The target is dihydrofolate reductase from Gammaproteobacteria.

Target sequence: MEIILIAAIGENGEMGHNNELLWHLPGDLPRFKQLTMGSPIIMGRKTFDSIGRALPGRLNIVLTENSEWQADGVTVANSIHAALELANEADTGRAFVIGGGQIYKLFLAYATKLELTEVYDTPVADTYFPLFSSNDFVEVQREKIIDKEPAFDYVTYQRV

Starting minibinder sequence: GLKELKKIILNLSSGKLFSAEEYKDRAEWAKERGRDKIAELFASVYKAFKDDPSLYEKIKKLAQ

Backbone model:
Amino acid sequence: MEIILIAAIGENGEMGHNNELLWHLPGDLPRFKQLTMGSPIIMGRKTFDSIGRALPGRLNIVLTENSEWQADGVTVANSIHAALELANEADTGRAFVIGGGQIYKLFLAYATKLELTEVYDTPVADTYFPLFSSNDFVEVQREKIIDKEPAFDYVTYQRV
Amino acid sequence: GLKELKKIILNLSSGKLFSAEEYKDRAEWAKERGRDKIAELFASVYKAFKDDPSLYEKIKKLAQ
Repeated sequence: MEIILIAAIGENGEMGHNNELLWHLPGDLPRFKQLTMGSPIIMGRKTFDSIGRALPGRLNIVLTENSEWQADGVTVANSIHAALELANEADTGRAFVIGGGQIYKLFLAYATKLELTEVYDTPVADTYFPLFSSNDFVEVQREKIIDKEPAFDYVTYQRV
Repeated sequence: GLKELKKIILNLSSGKLFSAEEYKDRAEWAKERGRDKIAELFASVYKAFKDDPSLYEKIKKLAQ
């Protein structure tokens, strides 16, 4: 099973500020939907609360240590391995990790691929994407989106 | 000096103060991405904190 971290990041890894996303990039949300539709998505409880509902057409897995927490349309996992097992049981061939920052940090070691929207901006942020090494991930594809402000690239990294 | 170091940190992270050791890791990450000037700035912050650990606490207090 492919385990894919999908995120938008600034030039220094910036992702969020005060529990809000830093950008509304034209085309990024439709691309997120296109990539994730039909696959399991794994997120932290804070990310679920920010979205406000389970996303349709996808197995919504929320990782939390609170065994009593529940929400409509959500499958709860109490550990990384429980989340991965639930995702694998869906038999879709891949699962997407969609945040937040702590969740990306936890799942980076299991990731086989990174799908990053790399934004040419360094905004104020309090949440950063985990650092990753070229010894672990190599860029295999980059699509430049230069006709937008801020400019950004869609970049795919593959675990070596 | 302290004022120069604070200015570098503001330019790199816009008010986020990382741990002293994290500046080393971020310098390496920036260099791997071909951002040599940014990597040098992160490395200079790490070196300043390593050479004089009291600077970290001073900057932390100023950010409060």

Every structure here is computed, and every outcome is a prediction drawn from the modelled interface, not a measurement.

The starting design is our first template. Its Arg33, on helix 2, forms a salt bridge with target Glu118 and a hydrogen bond with target Tyr157. What consequence does changing arginine 33 to phenylalanine have for binding?

Prediction: Binding becomes much weaker, with no reliable bound arrangement. Phenylalanine probably fails because it offers neither the charge nor the hydrogen-bond donors.

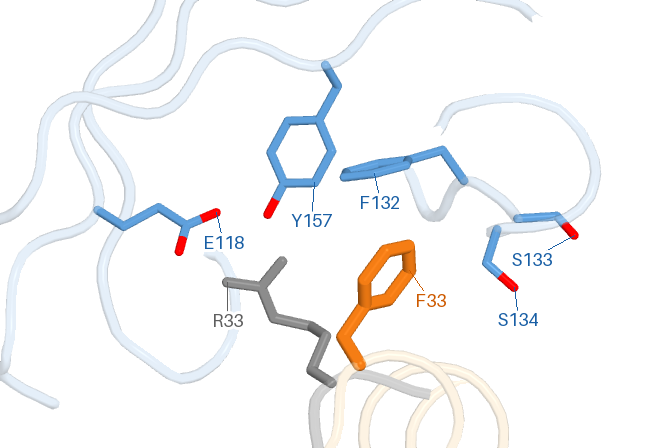
Arginine 33 to phenylalanine near target Glu118 and Tyr157, with the old side chain gray, the new orange and target residues blue. In every panel, a dashed line is a polar contact in that particular model; a bond that most other predictions lack is treated as absent in the text.

Binder Phe18, in a loop, rests against target Tyr128. Is the interaction likely to be reinforced by changing phenylalanine 18 to alanine?

Prediction: No, likely badly undermined, leaving the binder's position uncertain. A methyl group presumably cannot replace the contact between two rings.

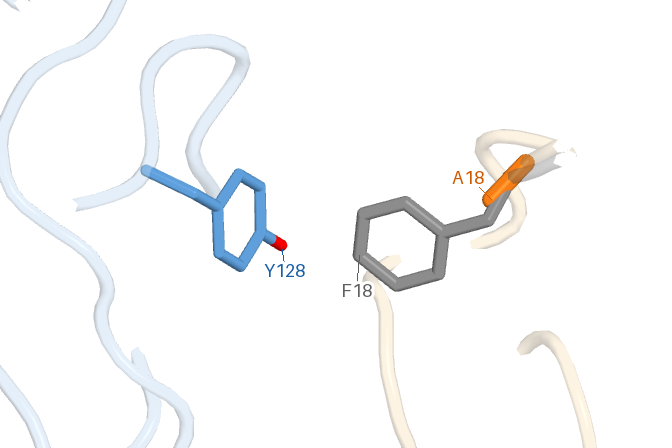
Phenylalanine 18 to alanine, overlaid on the template pose beside target Tyr128.

On helix 2, binder Trp29 lies against target Asn12, Leu131 and Phe132, and hydrogen-bonds to the Phe132 backbone. How would you characterise the outcome of tryptophan 29 to glutamine?

Prediction: Greatly impaired binding, without a convincing complex. Glutamine is probably too small and polar to cover this largely hydrophobic patch.

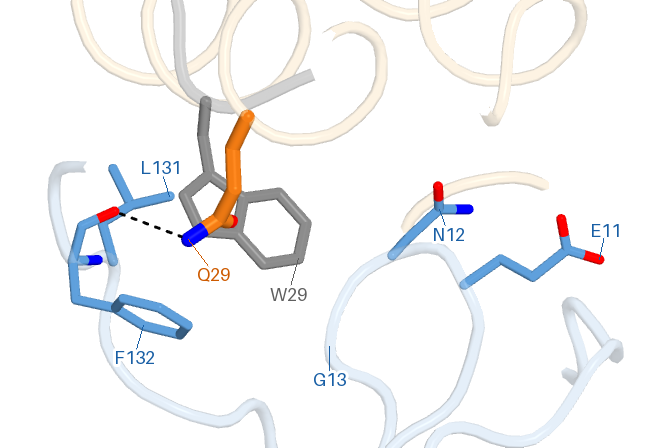
Tryptophan 29 to glutamine near target Asn12, Leu131 and Phe132.

Binder Glu32, also on helix 2, hydrogen-bonds to the backbone of target Ser134. Is glutamate 32 to valine likely to make the binder stickier?

Prediction: Yes, likely stickier, and Val32 enters the template. It sits against target Phe132, Ser133 and Ser134, and the binder shifts. Binder Asn11 gains a backbone hydrogen bond to target Thr122, while binder Ser14 leaves target Val124 to hydrogen-bond with target Asn12 and Glu14. The binder also loses Phe18's contact with target Tyr128 and Arg33's salt bridge to target Glu118. Nonpolar packing may drive the gain, though the shift complicates that reading.

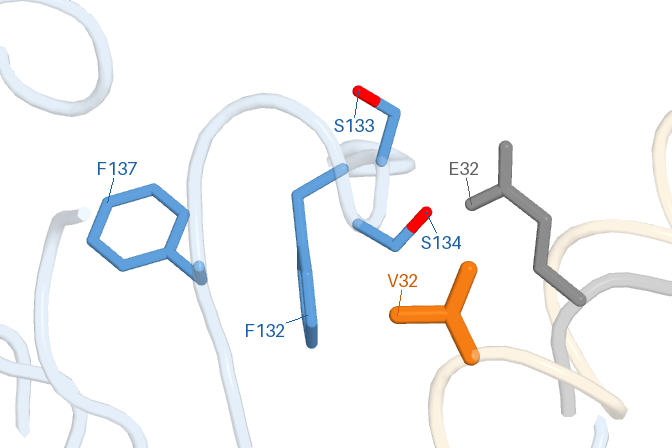
Glutamate 32 to valine near target Phe132, Ser133 and Ser134.

Binder Arg26 reaches from helix 2 to hydrogen-bond with the backbone of target Asn12. What does arginine 26 to glutamine do to binding?

Prediction: Binding becomes far weaker, and the binder cannot be placed reliably. Glutamine can donate hydrogen bonds but may lack the reach.

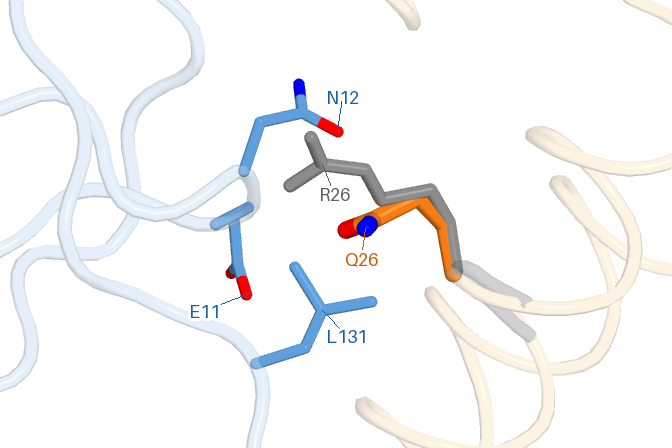
Arginine 26 to glutamine, overlaid on the template pose near target Asn12 and Leu131.

Binder Val32 covers target residues 132 to 134, while binder Lys47, on helix 3, has no lasting target contact. Is the interaction reinforced by valine 32 to lysine together with lysine 47 to aspartate?

Prediction: No, likely severely undermined, with no dependable docking. A charge beside target Phe132 may be costly, but this round cannot separate the replacements.

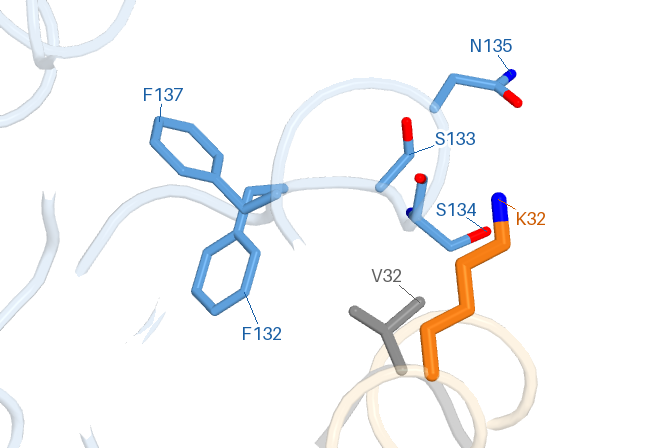
Valine 32 to lysine, overlaid on the template pose near target Phe132 and Ser134.

The binder's loop residue Ser14 hydrogen-bonds to target Asn12 and Glu14 and touches Tyr128. Binder Arg33 now pairs with target Glu11 and also contacts Glu118, Phe132, Arg142 and Tyr157. How would you characterise serine 14 to lysine with arginine 33 to valine?

Prediction: Severely impaired binding, with no clear pose. Losing arginine's charge and length is a plausible cause, though the lysine may contribute.

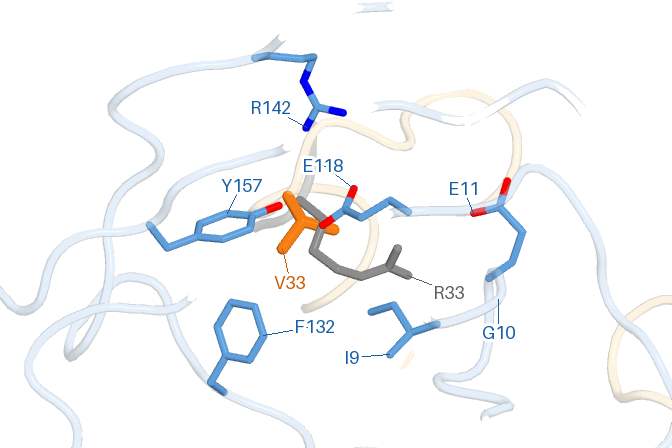
Arginine 33 to valine, overlaid on the template pose near target Glu11, Glu118 and Tyr157.

Binder Ser14 has those same partners, and binder Trp29 covers target Ile9, Asn12, Gly13, Leu131 and Phe132. Would serine 14 to methionine with tryptophan 29 to valine make the binder stickier?

Prediction: No, likely far less sticky, and the complex is poorly defined. Valine may leave the patch uncovered, and methionine cannot keep serine's hydroxyl bonds.

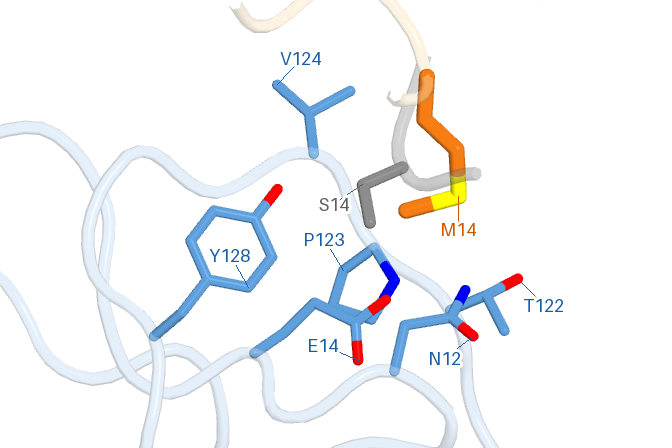
Serine 14 to methionine near target Asn12, Glu14 and Tyr128.

Binder Arg35, in a loop, forms a salt bridge with target Glu11 and leans on Tyr120; binder Val32 still meets target residues 132 to 134. What follows from valine 32 to asparagine with arginine 35 to phenylalanine?

Prediction: Binding becomes much weaker, and no trustworthy pose emerges. Either the lost salt bridge or the added polarity at 32 could be responsible.

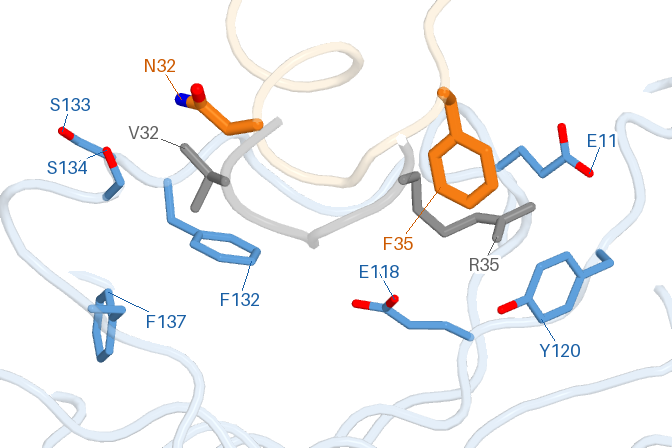
Valine 32 to asparagine and arginine 35 to phenylalanine near target Glu11, Tyr120 and Phe132.

On helix 3, binder Phe42 only grazes target Asn12. Is the interaction likely to be reinforced by phenylalanine 42 to methionine?

Prediction: Yes, likely reinforced, so Met42 joins the template. Its own contact is just as faint and does not explain the gain. Elsewhere, binder Phe18 regains target Tyr128, binder Ser14 trades its hydrogen bonds to target Asn12 and Glu14 for target Thr122, and binder Asn11 releases that threonine.

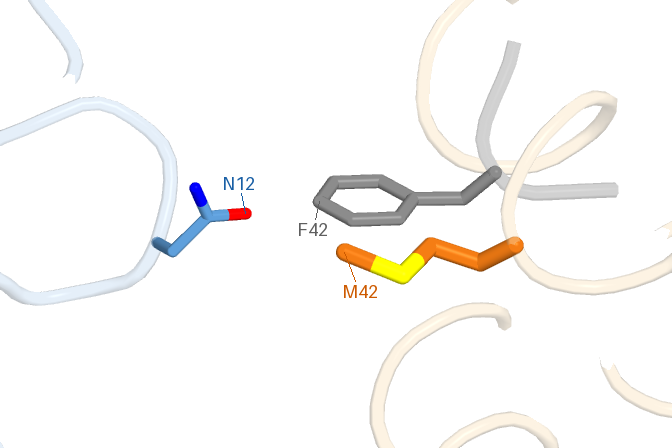
Phenylalanine 42 to methionine beside target Asn12.

Binder Trp29 still spans target Ile9, Asn12, Gly13, Leu131 and Phe132. How would you characterise tryptophan 29 to glutamate?

Prediction: Greatly impaired binding, with no settled placement. Burying a carboxylate against hydrophobic side chains is probably expensive.

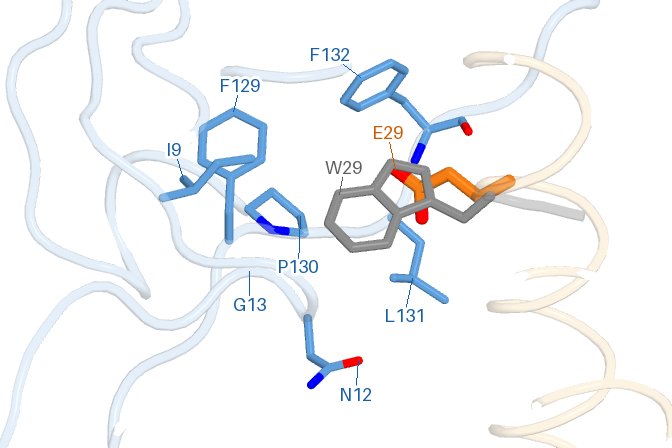
Tryptophan 29 to glutamate, overlaid on the template pose near target Ile9, Leu131 and Phe132.

Binder Leu12, on helix 1, hydrogen-bonds through its backbone to target Asn12. Is leucine 12 to phenylalanine likely to make the binder stickier?

Prediction: No, likely less sticky. The backbone bond survives and binder Ser14 even gains contact with target Val124, so the contacts leave the decline unexplained.

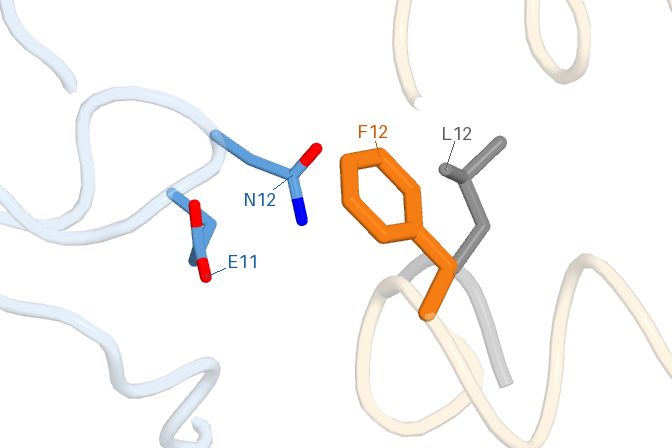
Leucine 12 to phenylalanine near target Glu11 and Asn12.

Binder Phe18 touches target Tyr128, while binder Arg26 bonds to the target's Asn12 backbone and lies along its Leu131. What consequence does phenylalanine 18 to tryptophan with arginine 26 to tryptophan have?

Prediction: Binding becomes far weaker, and the docking is uncertain. Either bulky ring might crowd the interface, and arginine's hydrogen bond is probably lost.

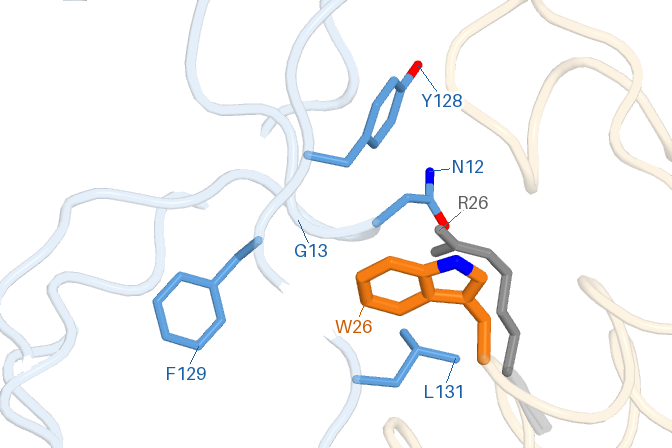
Arginine 26 to tryptophan, overlaid on the template pose near target Asn12 and Leu131.

Binder Arg35 still engages target Glu11 and Tyr120. Would arginine 35 to tryptophan reinforce the interaction?

Prediction: No, likely heavily undermined, without a credible complex. Tryptophan could in principle stack on tyrosine, which suggests that the salt bridge is the important loss.

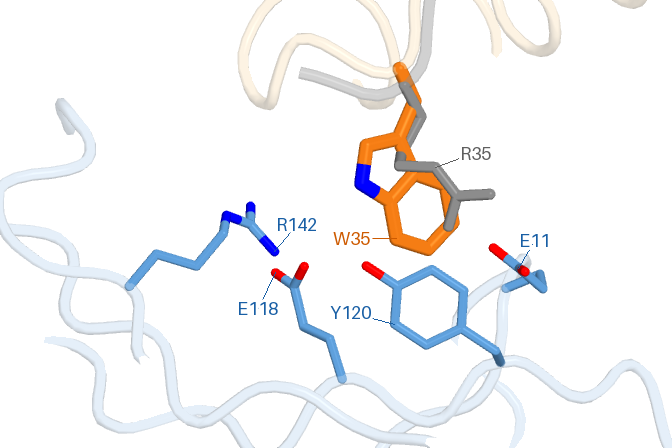
Arginine 35 to tryptophan, overlaid on the template pose near target Glu11 and Tyr120.

Binder Ser14 hydrogen-bonds to target Thr122, and binder Trp29 covers the patch around target Leu131. How would you characterise serine 14 to glycine with tryptophan 29 to phenylalanine?

Prediction: Improved binding, and both replacements enter the template. Gly14 only brushes target Asn12 and residues 122 to 124. Phe29 keeps target Asn12, Gly13, Leu131 and Phe132 but gives up Ile9. Binder Phe18 gains contact with target Asn12, and binder Arg33 with target Glu118. A smaller ring or a more flexible loop may let the binder settle better; this round cannot say which.

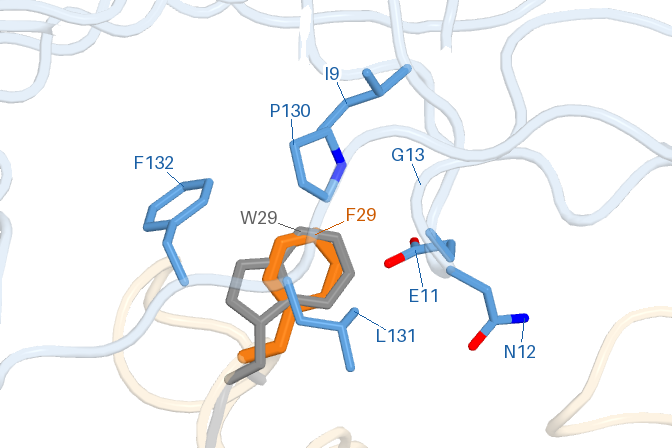
Tryptophan 29 to phenylalanine near target Asn12, Gly13, Leu131 and Phe132.

Binder Val32 remains against target Phe132, Ser133 and Ser134. Is returning valine 32 to glutamate likely to make the binder stickier?

Prediction: No, likely much less sticky, with no reliable pose. This supports a preference for nonpolar packing here. The starting design did dock with glutamate, so the penalty seems to depend on the surrounding sequence.

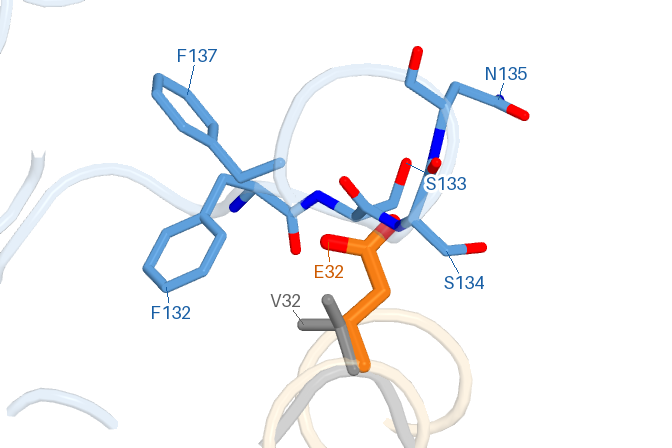
Valine 32 to glutamate, overlaid on the template pose near target Phe132 and Ser134.

Binder Phe18 now rests on target Asn12, and binder Val32 on target residues 132 to 134. What happens with phenylalanine 18 to asparagine and valine 32 to serine?

Prediction: Binding becomes much weaker, and the binder finds no definite position. Both replacements remove nonpolar surface, and either could account for the loss.

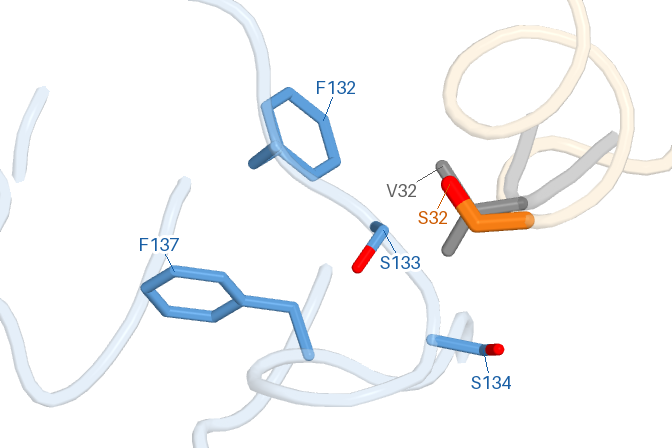
Valine 32 to serine, overlaid on the template pose near target Phe132 and Ser134.

Binder Phe29 contacts target Asn12, Gly13, Leu131 and Phe132. Is the interaction reinforced by returning phenylalanine 29 to tryptophan?

Prediction: No, likely undermined. Tryptophan reaches target Ile9 again, but binder Ile38, on helix 3, loses contact with target Glu11. Since binder Gly14 is unchanged, this round isolates an advantage for phenylalanine, perhaps because the smaller ring lets neighbouring residues approach the target.

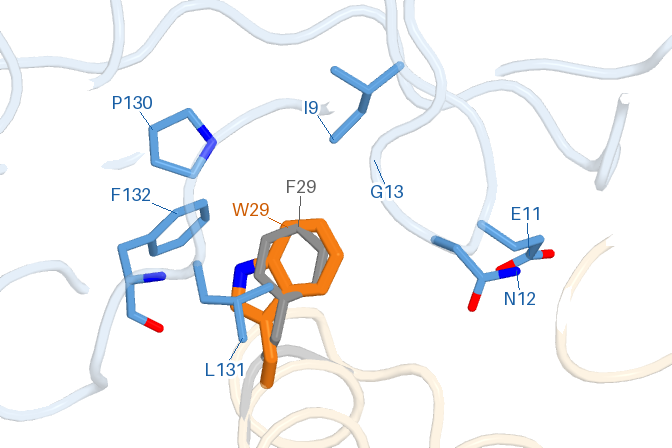
Phenylalanine 29 to tryptophan near target Ile9, Glu11 and Phe132.

Binder Phe29 sits on that same patch, and binder Arg35 holds target Glu11 and Tyr120. How would you characterise phenylalanine 29 to methionine with arginine 35 to glutamate?

Prediction: Severely impaired binding, with no convincing arrangement. The new glutamate probably repels target Glu11, although losing the flat ring may also matter.

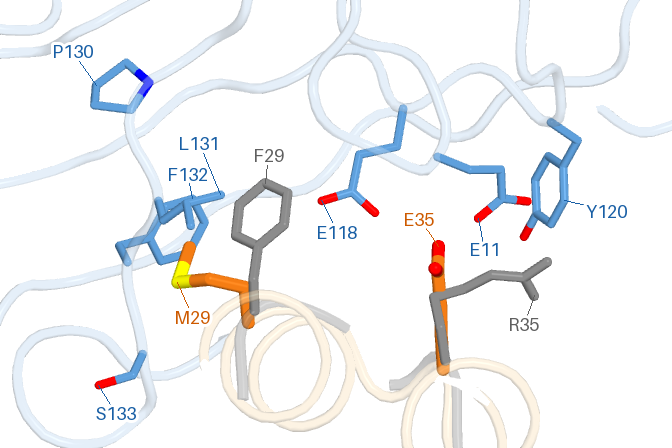
Phenylalanine 29 to methionine and arginine 35 to glutamate near target Glu11, Tyr120 and Phe132.

The best design carries serine 14 to glycine, tryptophan 29 to phenylalanine, glutamate 32 to valine and phenylalanine 42 to methionine. It is predicted to bind far better than the starting design, through a confidently modelled interface.

Final sequence: GLKELKKIILNLSGGKLFSAEEYKDRAEFAKVRGRDKIAELMASVYKAFKDDPSLYEKIKKLAQ

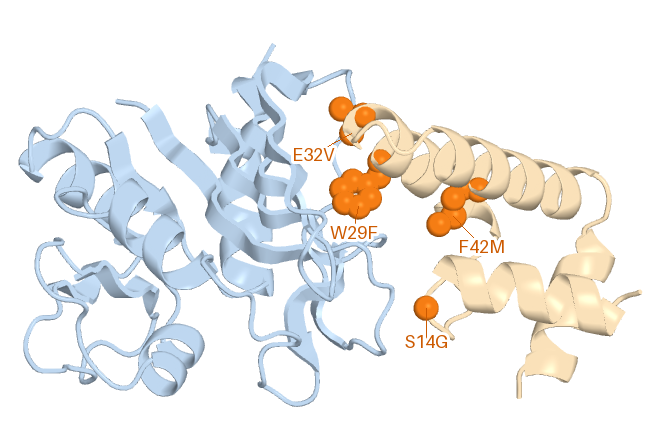
The final complex, with the target pale blue, the binder pale orange and side chains that differ from the start as orange spheres.

So what does this target want from a binder? The predictions favor a nonpolar centre on helix 2: an aromatic ring at 29, preferably phenylalanine, over target Leu131 and Phe132, and a compact valine at 32 against target residues 132 to 134. Around it they favor arginines, with binder Arg26 reaching the backbone of target Asn12, and binder Arg33 and Arg35 facing the acidic area around target Glu11 and Glu118.

They also favor keeping the binder's Phe18 and Leu12. Its Met42 helps for unclear reasons, while its Gly14 is accommodated but never tested alone. The changes to avoid, on these predictions, are polar or charged side chains at binder positions 29 and 32, a much smaller residue at 18, and trading away any of those interface arginines.